Nanobody design problems for a dihydroorotate dehydrogenase from Planctomycetota

Target, dihydroorotate dehydrogenase from Planctomycetota, possibly one domain of it: MSVLIVGGDHLGSIPKELDKIGVNDIKHLAGRSNQKMRNSIPESMDFIIVLCDYVNHNLSHKIKEYASLKEIPVVYAKRSWSSIYQKIKDNQCQLKKKGLLFPLN
Starting nanobody, numbered like the target sequentially along the chain: QVQLVESGGGSVQAGGSLRLSCAASGRTSSSLSMAWFRQAPGKERENVAVIVWYSDRTYYAESVKGRFTISRDNAKNTVYLQMNSLKPEDTAVYYCAASNYVRGGLGGPGEFDYWGQGTQVTVSS

Folding the sequences together gives this model.
Amino acid sequence: MSVLIVGGDHLGSIPKELDKIGVNDIKHLAGRSNQKMRNSIPESMDFIIVLCDYVNHNLSHKIKEYASLKEIPVVYAKRSWSSIYQKIKDNQCQLKKKGLLFPLN
Amino acid sequence: QVQLVESGGGSVQAGGSLRLSCAASGRTSSSLSMAWFRQAPGKERENVAVIVWYSDRTYYAESVKGRFTISRDNAKNTVYLQMNSLKPEDTAVYYCAASNYVRGGLGGPGEFDYWGQGTQVTVSS
Repeated sequence: MSVLIVGGDHLGSIPKELDKIGVNDIKHLAGRSNQKMRNSIPESMDFIIVLCDYVNHNLSHKIKEYASLKEIPVVYAKRSWSSIYQKIKDNQCQLKKKGLLFPLN
Repeated sequence: QVQLVESGGGSVQAGGSLRLSCAASGRTSSSLSMAWFRQAPGKERENVAVIVWYSDRTYYAESVKGRFTISRDNAKNTVYLQMNSLKPEDTAVYYCAASNYVRGGLGGPGEFDYWGQGTQVTVSS
């Protein structure tokens, strides 16, 4: 399962925790990136995590438009594993409709 | 920004060993994987090993499996390449690289965001 994480200067333990739940293809786009999104985003991702407190307004808008065009589910969370875990859990029905299944406890 | 500095290159006889080091500095916590590449004269840059920074997953080119070992020291923000049973065809400039992208396996140079200046390894017959 693959994820694009948008925002933050660093991810701390988040990549390790995502790996434990079967998300082991990870791209990070830092919240201060000025690079073109097309060159920074792989052609396919299963879902996107936006770290709300660490992403600029323009990047957030571009990610929302990209995700809508490609029909990629987006999860909005704070930069912590507990927030990400809870938001994945809260959106589990919508993620399942896109064929994404998480081994959550 | 991440800055990468390789060391440990040099000349060695076939069958010998070298250990390369790559010291990382700057915003190293934003890197998700690190790798060693090599480039022999007249050839394209080749990925020889990858390590996932937040796990123990490692990947190797078939040409170096069993002879090369990639490892890390998180306290020193350093990645190593232990090269054993060296052959003349291992002669190259070796580059350390870092990426904000993890994939299952080796990757191309375009998938790596940060590069060192390289260190020469020469293996004589």

The structures and the verdicts on binding below are all computed from models of the complex; nothing here has been measured.

Problem 1. In CDR3 of the starting design, the first running best, asparagine 100 to glutamine adds length but keeps the amide. Does the longer side chain serve as well? Solution. No: this design is expected to be a weaker binder, and the starting design stays the running best. Asn100 pairs backbone to backbone with the target's His28. With glutamine, the model offers no placement firm enough to read, so the fate of that pairing is unknown. The extra length may fit poorly here, an inference from size alone.

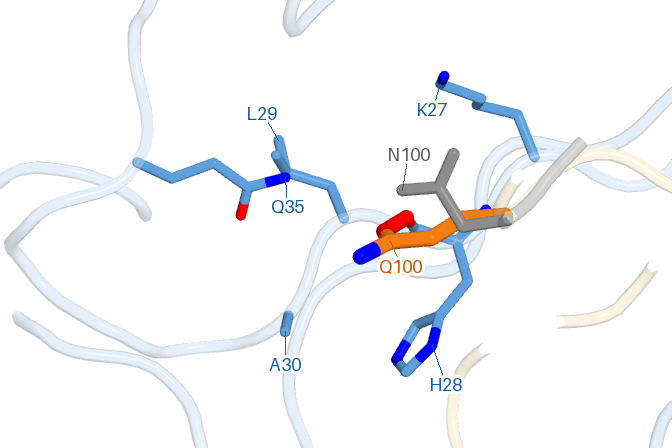
Close-up of asparagine 100 to glutamine, old side chain gray, new one orange and target residues blue, among them Lys27 and His28. Only one of the repeated predictions is pictured each time, with dashes for its possible hydrogen bonds; only those that persist from model to model count as bonds in the text.

Problem 2. Three substitutions enter the running best together: serine 29 to isoleucine and serine 30 to alanine in CDR1, and tyrosine 54 to valine in CDR2. What does the trio do? Solution. It is expected to be a weaker binder, so none of the three is kept. Before the change, Tyr54 lies against the target's Pro15, Lys16 and Asp19, while Ser29 and Ser30 make only light contacts, with His10 and Leu11 and with Asp9 and His28. The variant has no reliable modelled pose. Valine lacks tyrosine's broad ring, which may matter, but the trio cannot show which change does the harm.

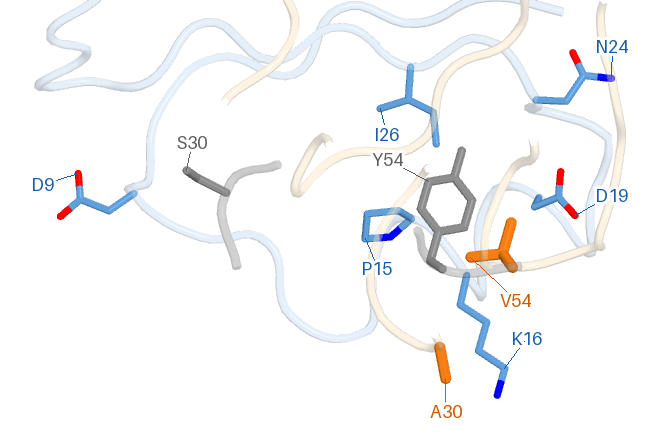
Close-up of tyrosine 54 to valine and serine 30 to alanine, with target residues including Asp9, Pro15, Lys16 and Asp19.

Problem 3. Tyrosine 101 to glycine, in CDR3, strips a large aromatic side chain from the running best. How much does that cost? Solution. Very little: the design is expected to bind about as well as before, and the running best is unchanged. Tyr101 rests on the target's Ile26, Lys27 and Pro42; Gly101 keeps only slight contact with Ile26 and Lys27. Elsewhere, the binder's Asp113 gains a salt bridge with the target's Lys27. That new pairing of opposite charges may offset the lost packing.

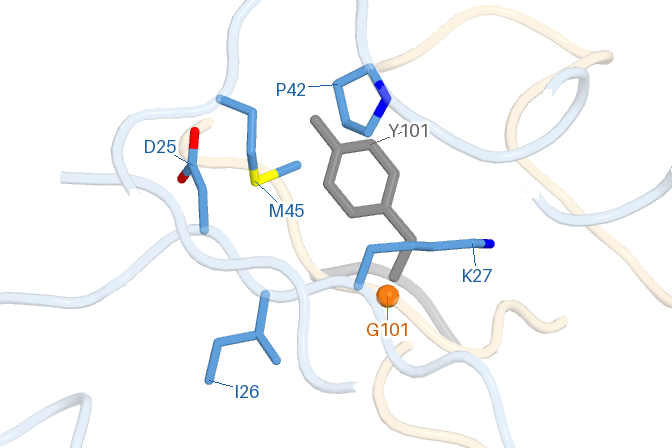
Close-up of tyrosine 101 to glycine, with target residues Asp25, Ile26, Lys27, Pro42 and Met45.

Problem 4. Now the running best takes serine 29 to leucine in CDR1, with asparagine 100 to tyrosine and valine 102 to tyrosine in CDR3. Do three larger side chains help? Solution. They do not; a weaker binder is expected, and all three are dropped. Asn100 and Val102 had paired through their backbones with the target's His28 and Ile26, and Ser29 had lightly met His10 and Leu11. No trustworthy pose shows what becomes of these contacts. Added bulk in CDR3 may be hard to accommodate, though the three effects cannot be separated.

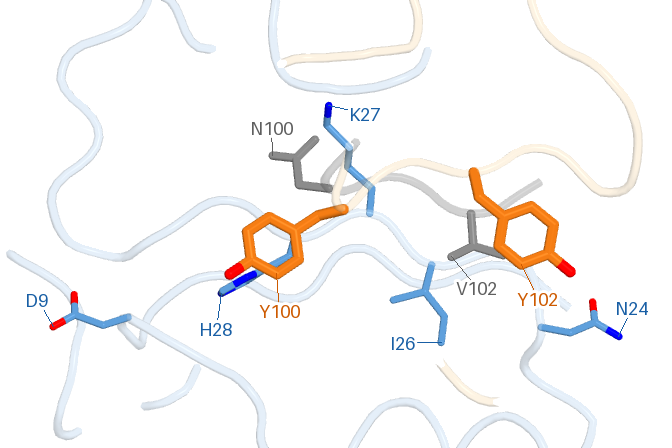
Valine 102 to tyrosine and asparagine 100 to tyrosine, laid onto the earlier design's pose, near target residues including Ile26, Lys27 and His28.

Problem 5. At the same CDR3 position, valine 102 to glycine goes the other way and removes the side chain. What follows in the running best? Solution. This design is expected to be a much stronger binder, and it becomes the new running best. Residue 102 keeps its backbone-to-backbone hydrogen bond with the target's Ile26, a bond that needs no side chain. Meanwhile the side chain of Tyr54, in CDR2, gains hydrogen bonds to the backbone of the target's Asn24 and Ile26. A plausible reading is that the smaller residue lets the two chains settle together better.

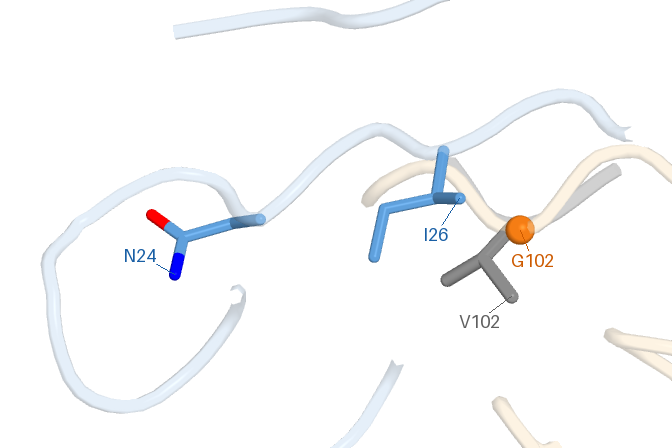
Close-up of valine 102 to glycine, with target residues Asn24 and Ile26.

Problem 6. The running best, now with Gly102, receives serine 30 to valine and leucine 32 to tryptophan in CDR1, plus serine 55 to arginine in CDR2. How does it respond? Solution. It is expected to become a much weaker binder, and the set is not carried forward. Leu32 had packed against the target's Pro15, Ile26 and Lys27; Ser30 had lightly met Asp9 and His28, and Ser55 had lightly met Asp19. The variant's pose is too uncertain to read. Arginine near Asp19 looks favorable by charge, so the bulk of tryptophan may be the trouble, but that is only a guess among three changes.

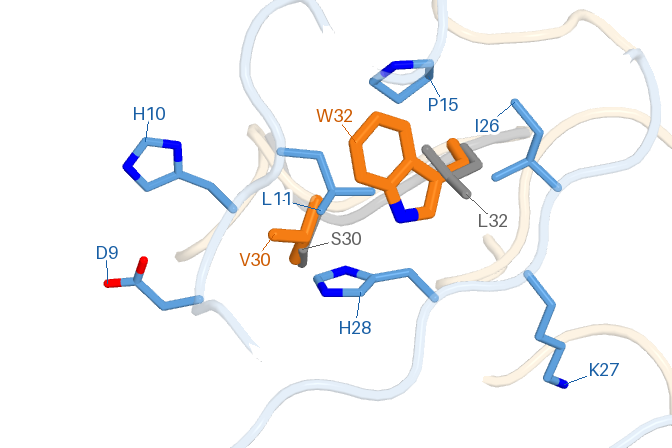
Leucine 32 to tryptophan and serine 30 to valine, laid onto the earlier design's pose, near target residues including Asp9, Pro15 and Ile26.

Problem 7. Glycine 104 to alanine adds a single methyl group in CDR3. Is so small a change felt? Solution. Yes, the result is expected to be a stronger binder and becomes the running best. The contacts do not explain why: Gly104 gave a hydrogen bond from its backbone to the target's Asp25, whereas Ala104 only grazes that residue.

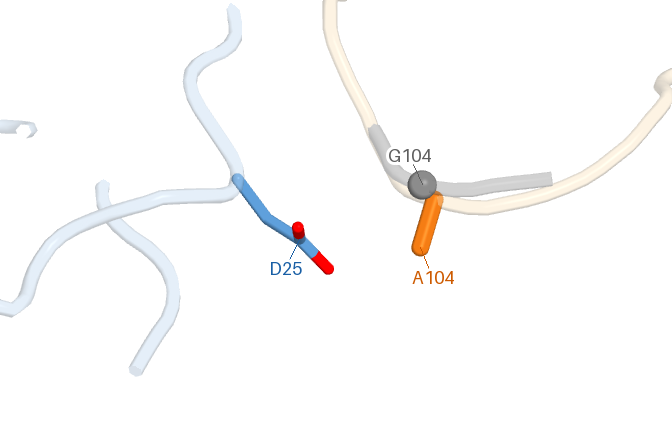
Close-up of glycine 104 to alanine, with target residue Asp25.

Problem 8. Tyrosine 54 to asparagine, in CDR2, swaps an aromatic ring for a small polar group, with nothing else altered. Can the running best absorb it? Solution. It cannot; a much weaker binder is expected, and tyrosine stays. Tyr54 packs on the target's Pro15, Asp19 and Ile26, and its side chain bonds to the backbone of Asn24 and Ile26. The asparagine variant has no dependable pose. Since this is a lone substitution, the loss belongs to position 54, probably because asparagine cannot replace the ring's contact area.

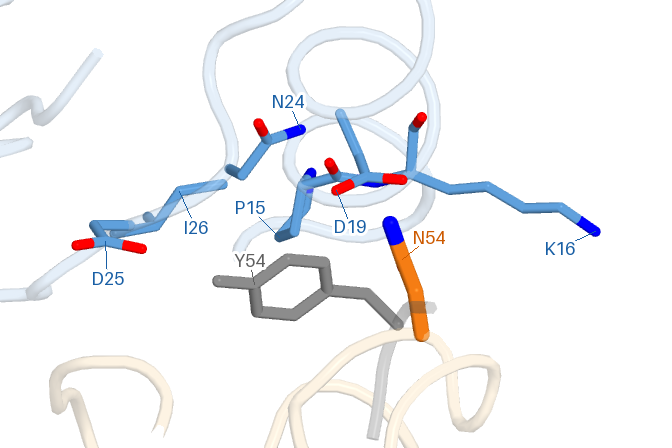
Tyrosine 54 to asparagine, laid onto the earlier design's pose, near target residues including Pro15, Asp19, Asn24 and Ile26.

Problem 9. Serine 30 to arginine puts a long, positively charged side chain in CDR1, in a region where the target has an aspartate. What is the outcome? Solution. The design is expected to be a weaker binder, and Ser30 is retained. Yet the contacts grow: serine only brushed the target's Asp9, while arginine packs on Asp9 and His10 and its side chain bonds to the backbone of Asp9. Tyr101 also gains packing on Asp25. Nothing in these contacts accounts for the loss, a reminder that more contacts need not mean better predicted binding.

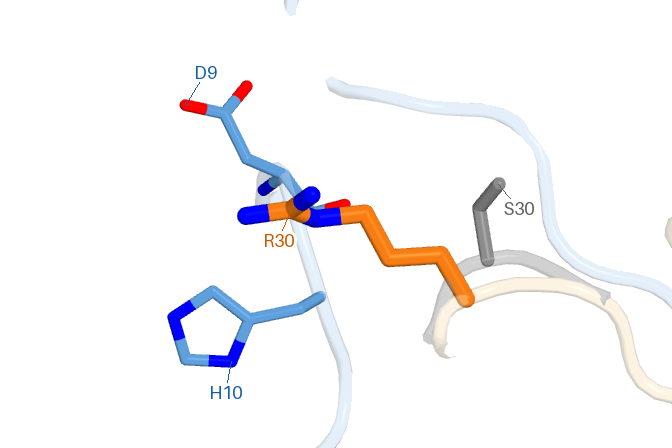
Close-up of serine 30 to arginine, with target residues Asp9 and His10.

Problem 10. Further along CDR3, glycine 110 to aspartate introduces a negative charge. Does the running best notice? Solution. Hardly: it is expected to bind about equally well, and the running best stands. Neither Gly110 nor Asp110 holds a steady contact with the target, which fits the absence of a clear effect.

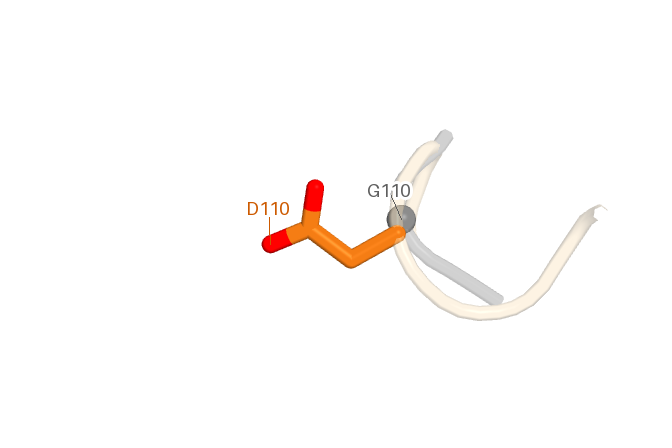
Close-up of glycine 110 to aspartate, with no target residue close enough to be drawn.

Problem 11. Valine 52 to isoleucine and tryptophan 53 to leucine in CDR2 join asparagine 100 to serine in CDR3. Where does this combination leave the running best? Solution. Improved: it is expected to be a stronger binder, and all three substitutions are carried forward. Positions 52 and 53 have no steady target contact before or after. Ser100 keeps the backbone pairing with the target's His28 and the side-chain bond to that residue's backbone, and adds a hydrogen bond to Lys27. That extra bond may contribute, but credit cannot be divided from this trio alone.

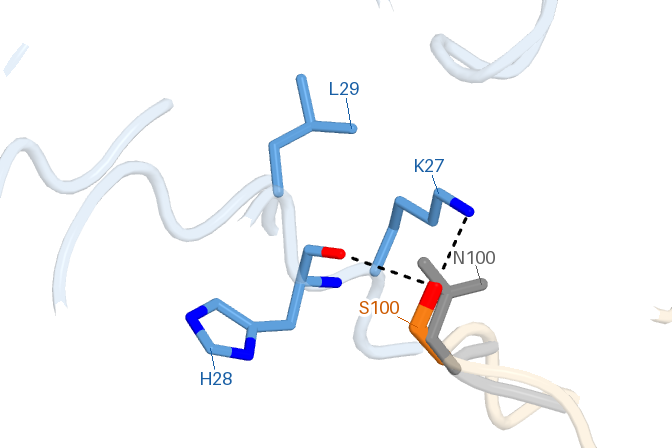
Close-up of asparagine 100 to serine, with target residues Lys27, His28 and Leu29.

Problem 12. Leucine 32 to methionine in CDR1 is combined with tyrosine 54 to phenylalanine and serine 55 to glutamine in CDR2. Do these fairly conservative changes pass? Solution. No, a much weaker binder is expected, and the running best holds. There, Leu32 packs on the target's Pro15 and Ile26, Tyr54 packs on Pro15, Asp19 and Ile26 and bonds to the backbone of Asn24 and Ile26, and Ser55 lightly meets Asp19. The new pose is not reliable enough to compare, and the set does not reveal which change is at fault.

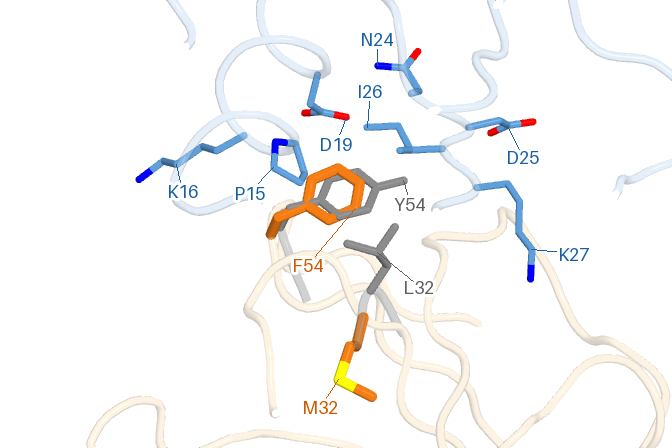
Tyrosine 54 to phenylalanine and leucine 32 to methionine, laid onto the earlier design's pose, near target residues including Pro15, Asp19 and Ile26.

Problem 13. Serine 100 to asparagine restores the original CDR3 residue while leaving Ile52 and Leu53 in place. Is anything lost? Solution. Nothing clear: the design is expected to bind about as well, and the running best keeps serine. Asn100 makes the same hydrogen bonds to the target's Lys27 and His28 as Ser100, and Ala104 regains a backbone hydrogen bond to Asp25. Two small polar residues thus seem interchangeable here, so serine alone probably does not explain the gain in Problem 11.

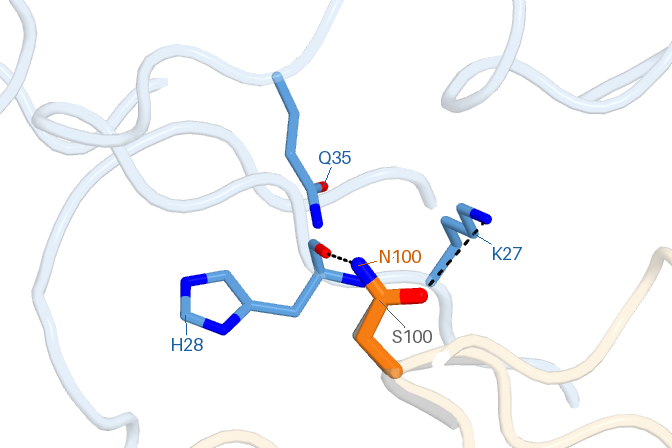
Close-up of serine 100 to asparagine, with target residues Lys27, His28 and Gln35.

Problem 14. The same serine 100 to asparagine now comes with glycine 102 to isoleucine and arginine 103 to serine, all in CDR3. What changes? Solution. A great deal: this is expected to be a much weaker binder, and it is set aside. Gly102 had paired through its backbone with the target's Ile26, and Arg103 had packed on Asp25; the variant's pose is too doubtful to trace either. Asparagine 100 is tolerated alone, so suspicion falls on the other two or on the combination. Isoleucine's bulk at 102 is one likely cause.

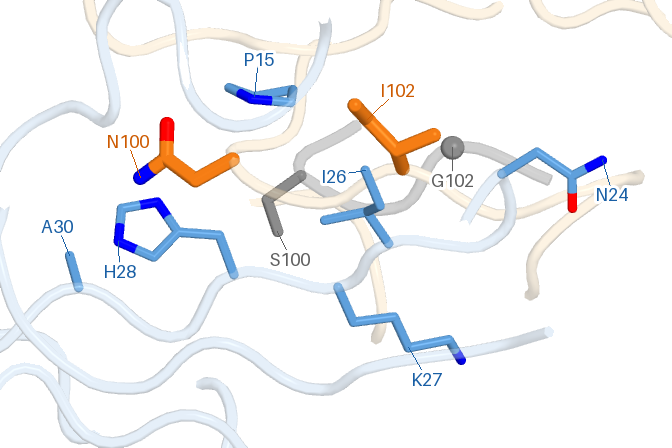
Close-up of glycine 102 to isoleucine and serine 100 to asparagine, with target residues including Ile26, Lys27 and His28.

Problem 15. Tyrosine 54 to histidine and serine 55 to tyrosine, in CDR2, accompany serine 100 to glutamine in CDR3. Can an aromatic residue one place along make up for the altered 54? Solution. Apparently not; a much weaker binder is expected, and the running best remains. It relies on Tyr54 against the target's Pro15, Asp19 and Ile26, and on Ser100 bonding to Lys27 and His28. No dependable pose shows what replaces these. Histidine's smaller ring and glutamine's length may both hurt, but their shares are unknown.

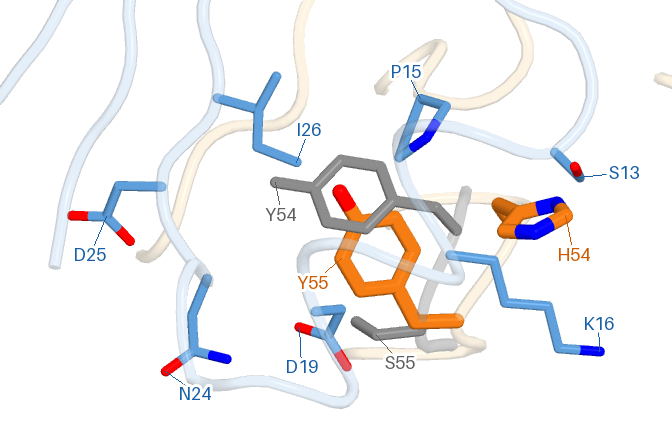
Tyrosine 54 to histidine and serine 55 to tyrosine, laid onto the earlier design's pose, near target residues including Pro15, Asp19 and Ile26.

Problem 16. Tyrosine 54 to phenylalanine, this time alone, removes only the hydroxyl group. How much does the hydroxyl matter? Solution. Not much, it seems: binding is expected to be about the same, and the running best keeps tyrosine. The side-chain bonds to the backbone of the target's Asn24 and Ile26 disappear, but Phe54 packs on Pro15, Lys16, Asp19, Asn24 and Ile26. Tyr101 also gains packing and a hydrogen bond with Asp25. The retained aromatic ring probably does most of the work. This also makes phenylalanine an unlikely sole culprit in Problem 12.

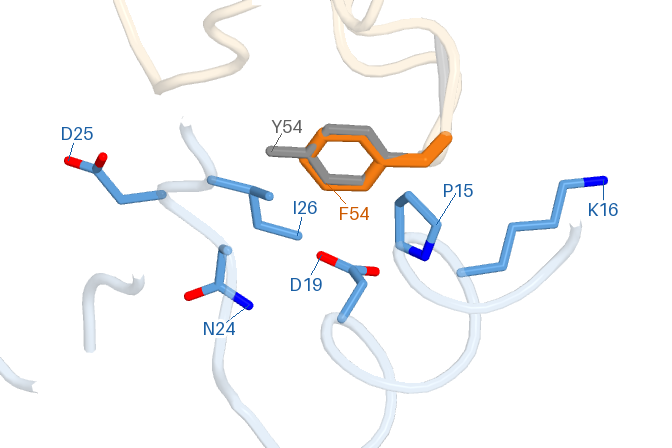
Close-up of tyrosine 54 to phenylalanine, with target residues including Pro15, Lys16, Asp19, Asn24 and Ile26.

Problem 17. Serine 29 to aspartate in CDR1, tyrosine 54 to isoleucine in CDR2 and arginine 103 to leucine in CDR3 enter together. Does the running best survive them? Solution. It is expected to become a much weaker binder, and the three are rejected. Lost from view, for want of a reliable pose, are Tyr54's packing and hydrogen bonds, Arg103's packing on the target's Asp25 and Ser29's light touch on His10. Isoleucine has no aromatic ring and leucine no charge to set against Asp25; either could contribute, and the trio cannot say which.

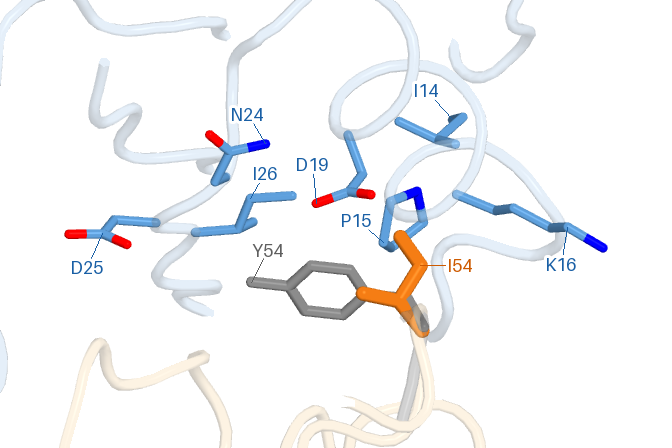
Tyrosine 54 to isoleucine, laid onto the earlier design's pose, near target residues including Pro15, Asp19, Asn24 and Ile26.

The overall best is the design from Problem 11, which carries isoleucine 52, leucine 53, serine 100, glycine 102 and alanine 104, and is expected to be a much stronger binder than the starting design.

Final nanobody: QVQLVESGGGSVQAGGSLRLSCAASGRTSSSLSMAWFRQAPGKERENVAVIILYSDRTYYAESVKGRFTISRDNAKNTVYLQMNSLKPEDTAVYYCAASSYGRAGLGGPGEFDYWGQGTQVTVSS

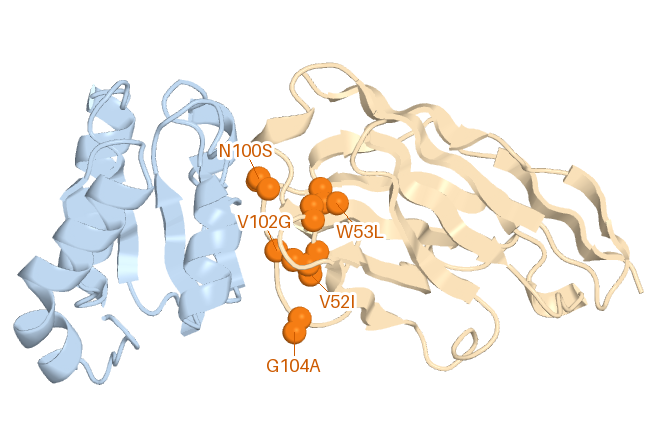
The whole final complex, target pale blue and binder pale orange, with the side chains that differ from the start as orange spheres.

What this target wants from a binder, as far as the predictions go, is an aromatic residue at 54 over the target's Pro15, Asp19 and Ile26. Tyrosine and phenylalanine both serve, asparagine alone fails badly, and valine, histidine and isoleucine appear only in losing combinations. At 102 the predictions favor glycine, which pairs through its backbone with Ile26; larger residues there fare worse, though tyrosine and isoleucine were tried only in company. Position 100 suits a small polar residue, serine or asparagine, facing Lys27 and His28, while the longer glutamine is disfavored.

Alanine is preferred to glycine at 104, for reasons the contacts leave open. Leucine 32, against Pro15 and Ile26, and arginine 103, beside Asp25, are best kept, though their replacements were never tested singly. Arginine 57 forms a salt bridge with Asp19 and was never varied. Serine 30 is better than arginine despite arginine's extra contacts. Positions 101 and 110 look more forgiving, since glycine at 101 and aspartate at 110 change little. Isoleucine 52 and leucine 53 belong to a favorable set, but their separate worth is unknown. Above all, the predictions advise against giving up the ring at 54 or adding bulk at 102.